# Substitutions in a minibinder against a Devosia DUF3572 protein

The target was a DUF3572 domain-containing protein from Devosia sp.

Target sequence: MQEKPFSSPDNAHQLHQGKILSEAGLGFLLNDPEELLRFMDISGYNPDSLRQALTSPELELAILSYFANNEPALLAMCANSGIKPSRFMSFVQNQGAGI

Starting binder: SLRRYVKSLSSLVRNVASGKFSREEIRILFEAKVDIIIFLLKRARRAAEEEEEEEEEEEEEEEEELTEEEIEELEREVRSIVEEFERRLA

Predicted complex (target, then binder):
């Protein structure tokens, strides 16, 4: 008997998870002015370019990278949002390891 | 939660006198936060107009569903805060 057709991966589920995590990160930045300033400085966004990038995949990745590379901010954001830091890091690593 | 974000915006205006941030830093923060909050309010308005079944995964503490009246109230509050900010930092 031949093998069955392989099911396609559910890319919609991965995109939804990325959106949930990045929106949690954005909400934390909205409530923490020191972190928001730092994010804009590191990422190169200014208020105008940040507004234009809302909902873009580029901004999503920038937010995820910010927290993945800033453990104290990650821990604070996760505590504020009820997210396990290990869940966040597993998602970022599974997205293709680079960011 | 949109209400918290609007409240934090008002808090930032009060922080002008504290000296924790320079005036330029406060201006940058204020502009970024206002733009994001306005975007979120517009998104919430669209969702309120579509009363389709929405099975939001509960994030457990947030009341993310606002009526159109509540959204209009928050929009007016943001406008008032922006006017106050411009008077203080113009």
């Amino acid at each position: 008997m031949q093998e069955k057709p392989f099911s396609s991966p559910d890319n919609a589920h991965q995109l939804h998870q990325g959106k949930i995590l990045s929106e949690a990160g954005l909400g934390f930045l909205l409530n923490d002015p020191e972190e928001l300033l730092r994010f804009m400085d590191i990422s190169g966004y200014n208020p105008d370019s940040l507004r234009q990038a809302l909902t873009s995949p580029e901004l999503e990745l920038a937010i995820l990278s910010y927290f993945a590379n800033n453990e104290p901010a990650l821990l604070a954001m996760c505590a504020n949002s009820g997210i396990k830091p290990s869940r966040f890091m597993s998602f970022v690593q599974n997205q293709g390891a680079g960011i | 939660s949109l209400r918290r974000y609007v409240k934090s915006l008002s808090s930032l205006v009060r922080n002008v006198a504290s000296g924790k941030f320079s005036r330029e830093e406060i201006r940058i923060l204020f502009e970024a936060k206002v733009d994001i909050i306005i975007f979120l309010l517009k998104r919430a308005r669209r969702a309120a107009e579509e009363e389709e079944e929405e099975e939001e995964e509960e994030e457990e503490e947030e009341e993310e569903e606002l009526t159109e009246e509540e959204i209009e109230e928050l929009e007016r509050e943001v406008r008032s805060i922006v006017e106050e900010f411009e008077r203080r930092l113009a």

Every structure and effect described here came from a computer model's assessment of the interface, not from measurement.

## Trial 1: I36→K and F39→L

With I36→K and F39→L in the binder's second helix, predicted binding was far weaker than for the starting design, which remained the baseline for comparison. I36 had nestled among the target's L26, L30, L50 and L54, while F39 lay against target L54 and T55. The variant could not be placed reliably on the target. Burying a charged lysine among leucines was probably costly, although the smaller side chain at 39 may also have contributed.

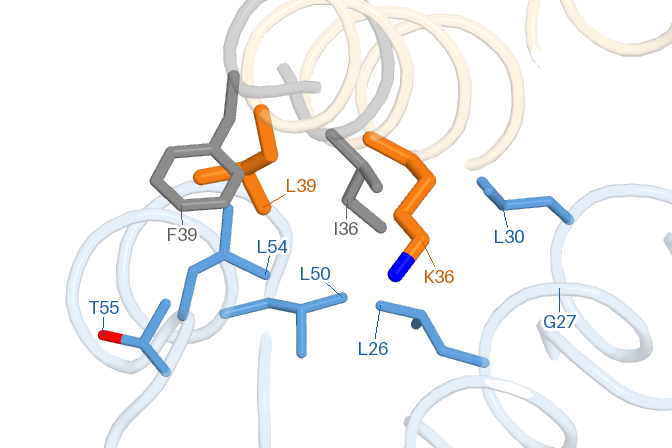
I36→K and F39→L laid onto the earlier pose near target L26, L30, L50, L54 and T55, with old side chains gray, new ones orange and target residues blue. The close-ups each come from a single predicted structure, whose polar contacts are dashed; the discussion ignores those that don't recur across predictions.

## Trial 2: Y5→V and F39→V

The modelled interaction got weaker with Y5→V and F39→V. In the first helix, Y5 had covered the target's G27, L30 and N31, but valine reached only L30. V39 kept target L54 and exchanged T55 for R51. Binder I36 also lost touch with target L26, and the salt bridge from binder R43 to target E23 disappeared. Shrinking both aromatic side chains seemed to loosen the interface beyond the substituted positions.

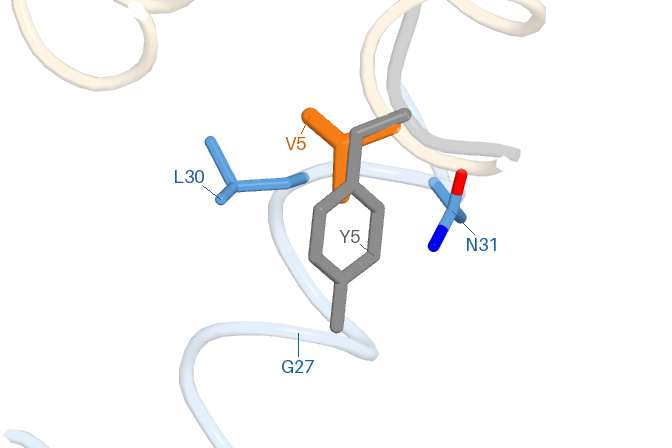
Y5→V beside target G27, L30 and N31.

## Trial 3: L29→F and F39→N

Combining L29→F with F39→N was computed to be highly unfavorable. L29, in the second helix, had fitted against the target's P33, L36 and L37, and no dependable bound arrangement emerged for the variant. A rigid phenylalanine ring may have crowded that patch, while polar asparagine was probably a poor partner for target L54. Either could account for the loss.

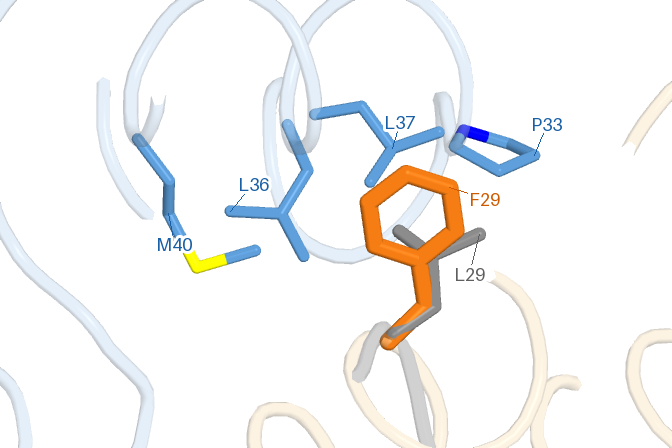
L29→F superimposed on the earlier pose, with target P33, L36, L37 and M40.

## Trial 4: A32→L and F39→E

Predicted affinity was much lower after A32→L and F39→E, both in the second helix. The small A32 had sat against the target's M40 and P47, where leucine may not have had room. Glutamate at 39 brought a charge to a position that had covered target L54. The variant's position on the target was uncertain, so neither explanation could be checked against new contacts.

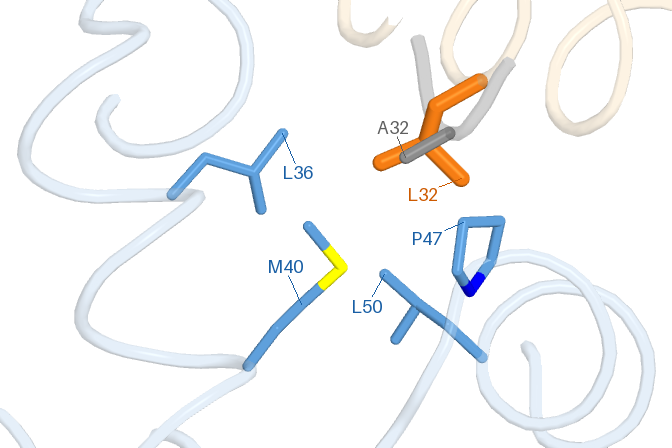
A32→L with target L36, M40, P47 and L50.

## Trial 5: Y5→F and K20→L

The variant carrying Y5→F and K20→L was expected to be a much weaker binder. F5, lacking the tyrosine hydroxyl, retained target G27 but lost L30 and N31. In the loop after the first helix, leucine at 20 touched target P33 and E34 but could not reproduce lysine's salt bridge to E34.

The binder also shifted. It gained contacts with target L36, P47 and R51, but its S8 lost a hydrogen bond to the backbone of target L30, its F21 left target E34, and its E25 left target L37. The new contacts apparently did not make up for those lost.

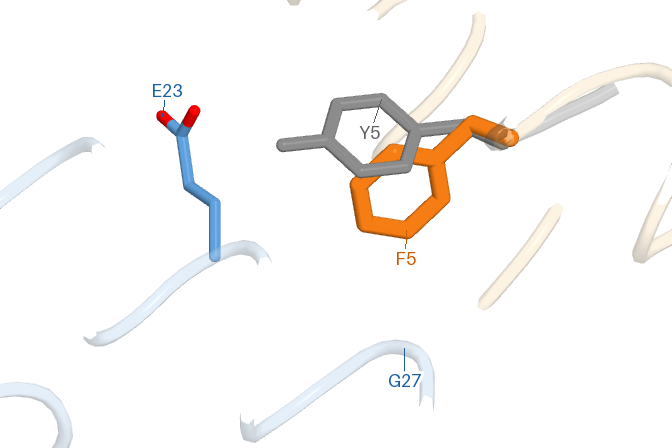
Y5→F near target E23 and G27, with the old binder laid onto the new pose.

## Trial 6: I26→L and E54→D

Predicted binding was stronger with I26→L and E54→D, and this variant became the baseline. Both positions lay in the binder's second helix, and neither touched the target consistently before or after, so contacts did not explain the gain. These conservative substitutions may have subtly changed how the binder held its own shape.

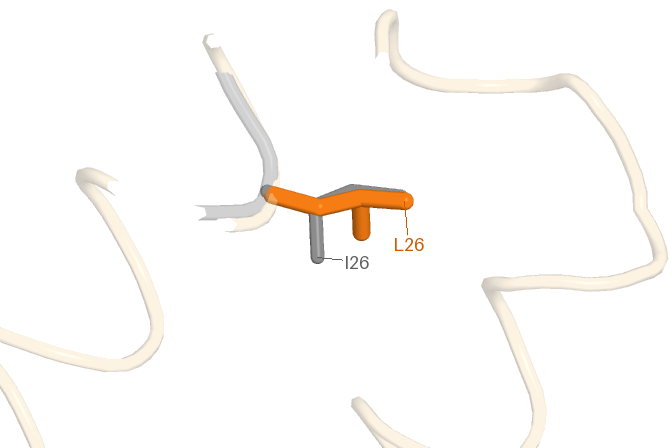
I26→L, with no target residue close enough to be drawn.

## Trial 7: E25→Y and I36→Y

Introducing E25→Y and I36→Y made the modelled interaction far weaker than in the new baseline. E25, in the second helix, had rested against target L37, and I36 had occupied the target's cluster of L26, L30, L50 and L54. No trustworthy complex was obtained. Tyrosine was plausibly too bulky and its tip too polar for that cluster, though the ring at 25 could also have interfered.

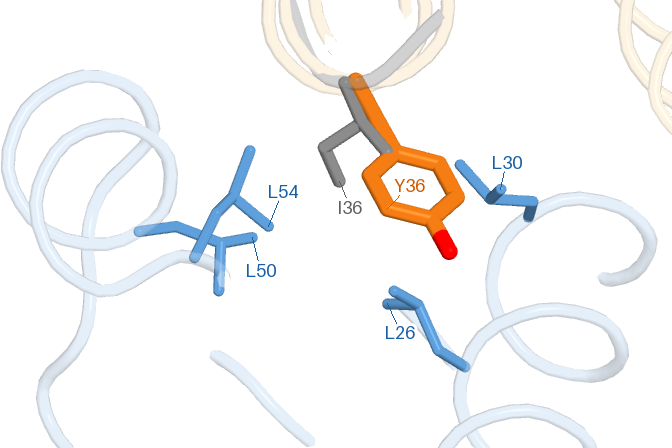
I36→Y overlaid on the earlier pose among target L26, L30, L50 and L54.

## Trial 8: R4→T and E31→Y

R4→T together with E31→Y gave a much lower predicted affinity. R4, in the first helix, had only grazed target N31, while E31, in the second, had leaned on target P47. Aromatic rings often stack well against proline, yet this variant had no well-defined placement. The modest original contacts offered little explanation for so large a drop.

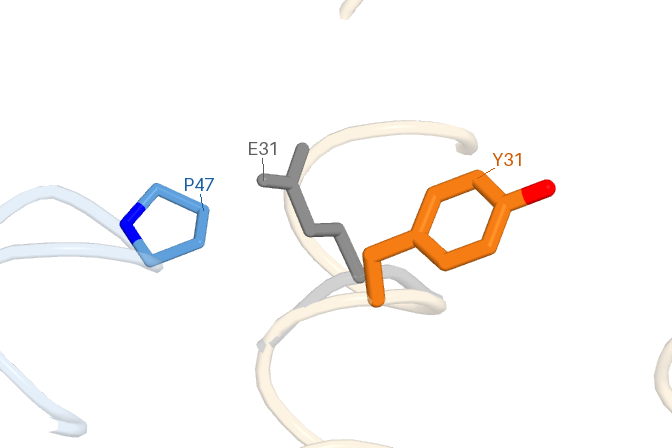
E31→Y next to target P47.

## Trial 9: E31→I and K33→R

The pairing of E31→I and K33→R was computed to be strongly unfavorable. Isoleucine still touched target P47. Arginine, like the lysine before it in the second helix, donated a hydrogen bond to the backbone of target L30 and lay against target L30 and L36. The contacts therefore did not explain the result, and keeping the same partners was no guarantee of keeping predicted affinity.

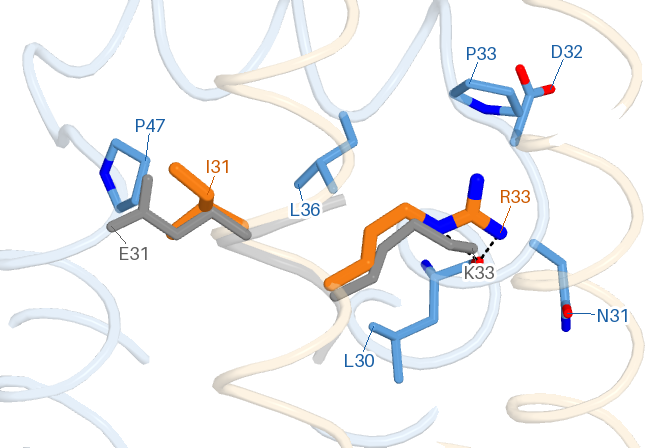
K33→R and E31→I with target L30, N31, D32, P33, L36 and P47.

## Trial 10: E25→W and A32→Y

With E25→W and A32→Y, the design was expected to be a far weaker binder. E25 had met target L37, and A32 had met target M40 and P47, but the variant could not be docked with any certainty. As in trial 4, a larger residue at 32 may have held the helix away from the target. Tryptophan at 25 was another possible obstacle.

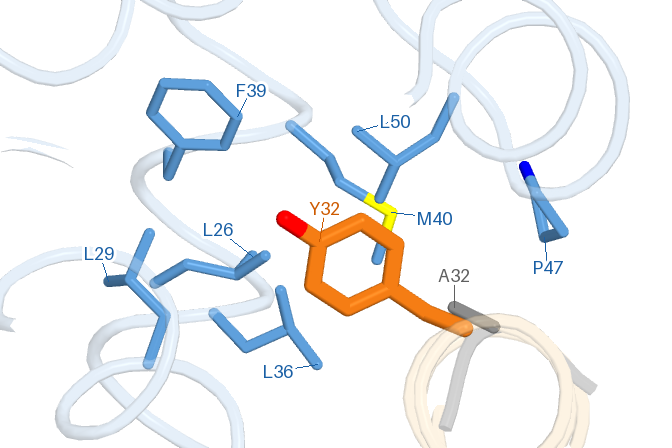
A32→Y laid onto the earlier pose, surrounded by target L26, L29, L36, F39, M40, P47 and L50.

## Trial 11: E25→D and E61→N

Predicted affinity was higher with E25→D and E61→N, which joined I26→L and E54→D in the baseline. Aspartate kept both the negative charge and the contact with target L37 on a shorter side chain. Position 61, in a binder loop, had no lasting contact with the target in either form. Binder S8 no longer rested against target N31, and no new contact accounted for the improvement, so its source remained unclear.

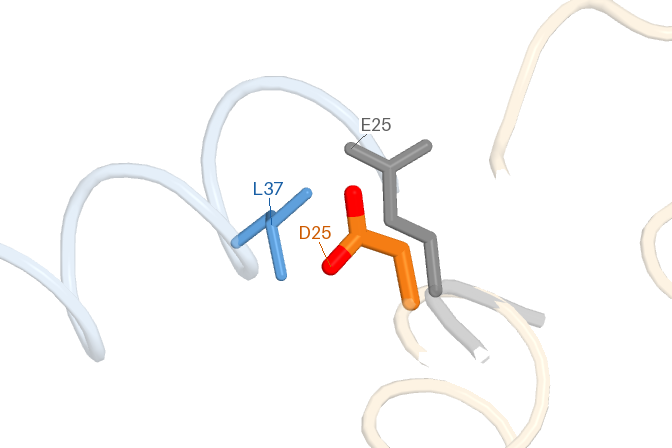
E25→D beside target L37.

## Trial 12: K33→M and E60→A

After K33→M and E60→A, predicted binding was much weaker, and the binder's placement became unreliable. K33 had served two purposes: its carbon chain lay along target L30 and L36, and its amino group bonded to the backbone of L30. Methionine could mimic the chain but not the hydrogen bond. That made it the likelier cause, since the loop residue E60 had not engaged the target, although the two were not tested separately.

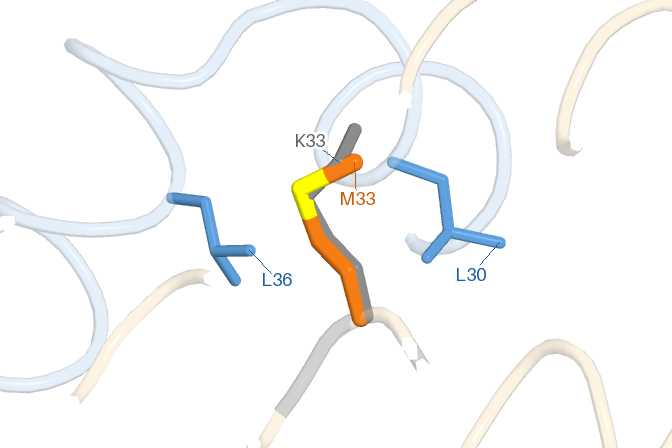
K33→M superimposed on the earlier pose near target L30 and L36.

## Trial 13: R43→E and E63→G

The modelled interaction got much weaker with R43→E and E63→G. R43, in the second helix, had formed a salt bridge with target E23, whereas the loop residue E63 had no regular partner on the target. The variant yielded no credible bound structure. Reversing the charge at 43 probably turned attraction into repulsion, though added flexibility from glycine could not be excluded.

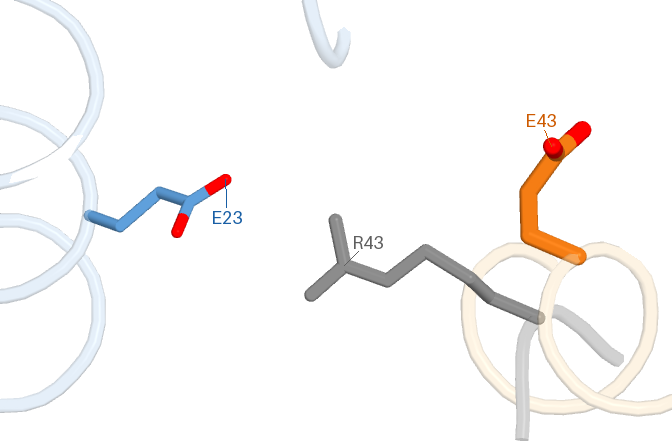
R43→E with target E23.

## Trial 14: D25→Q and I28→V

D25→Q and I28→V left predicted affinity about the same, and the baseline was retained. Glutamine still touched target L37, and valine, in the second helix, kept isoleucine's contacts with target M40 and P47. Unless the two effects cancelled, position 25 did not need a charge and position 28 could spare a carbon.

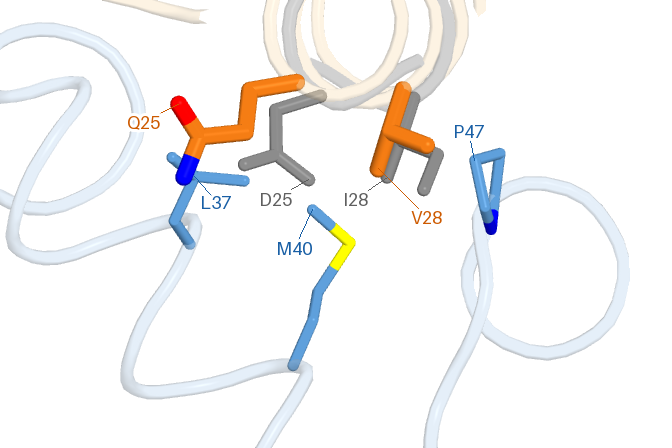
I28→V and D25→Q against target L37, M40 and P47.

## Trial 15: Y5→M and I36→A

Making Y5→M and I36→A was computed to be very unfavorable, and no convincing complex remained. Methionine removed the flat ring that had spanned target G27, L30 and N31. Alanine was probably too short to fill the space among target L26, L30, L50 and L54. Two broad contacts were altered at once, so their shares of the loss were unknown.

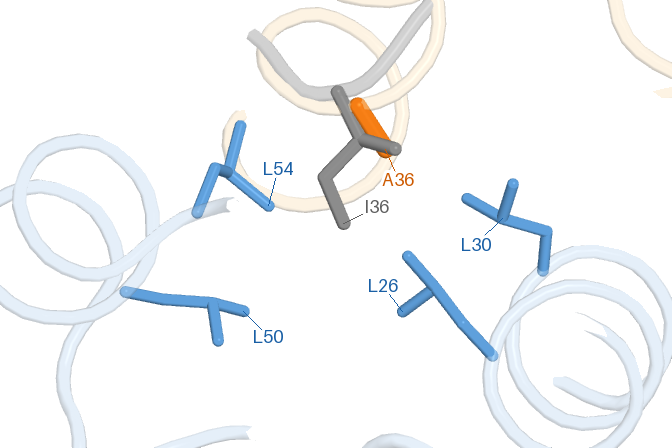
I36→A overlaid on the earlier pose among target L26, L30, L50 and L54.

## Trial 16: Y5→M and E50→A

Predicted binding was far weaker with Y5→M and E50→A, and the variant's position was uncertain. Binder E50, in the second helix, had made no persistent target contact, and I36 was intact this time. Suspicion therefore fell on the loss of tyrosine over target G27, L30 and N31, although an indirect effect of E50→A remained possible.

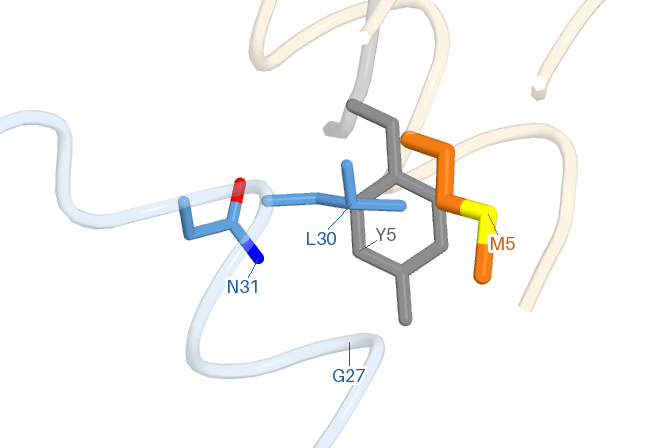
Y5→M beside target G27, L30 and N31.

## The final design

The best design came from trial 11 and carried E25→D, I26→L, E54→D and E61→N. Its interface was modelled with confidence, and it was expected to be a stronger binder than the starting design.

Final binder: SLRRYVKSLSSLVRNVASGKFSREDLRILFEAKVDIIIFLLKRARRAAEEEEEDEEEEEENEEEELTEEEIEELEREVRSIVEEFERRLA

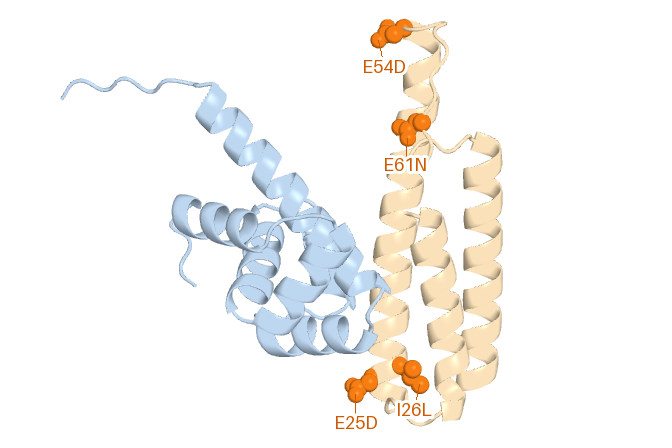
The final complex, with the target pale blue, the binder pale orange and side chains that differ from the start as orange spheres.

## What the predictions favored

Because substitutions came in pairs, preferences at single positions were inferences. The predictions favored a closely fitted hydrophobic core: binder I36 among target L26, L30, L50 and L54, binder L29 against target P33, L36 and L37, and a small residue at binder 32 against target M40 and P47. Aromatic side chains extended it, with binder Y5 over target G27, L30 and N31, binder F21 on target P33, E34 and L37, and binder F39 on target L54 and T55.

Around that core, the favored designs kept hydrogen bonds from binder S8 and K33 to the backbone of target L30. They also paired opposite charges: binder K20 with target E34, binder D35 with target R51, and binder R43 with target E23. Binder position 25 accommodated aspartate or glutamine, and 28 accommodated isoleucine or valine.

The predictions argued against extra bulk at binder 25, 29 or 32, a charged, aromatic or tiny residue at 36, a charge reversal at 43, and the replacements tried for Y5, K20, E31, K33 and F39. They favored leaving the main contacts intact while making conservative substitutions beside them or away from the interface.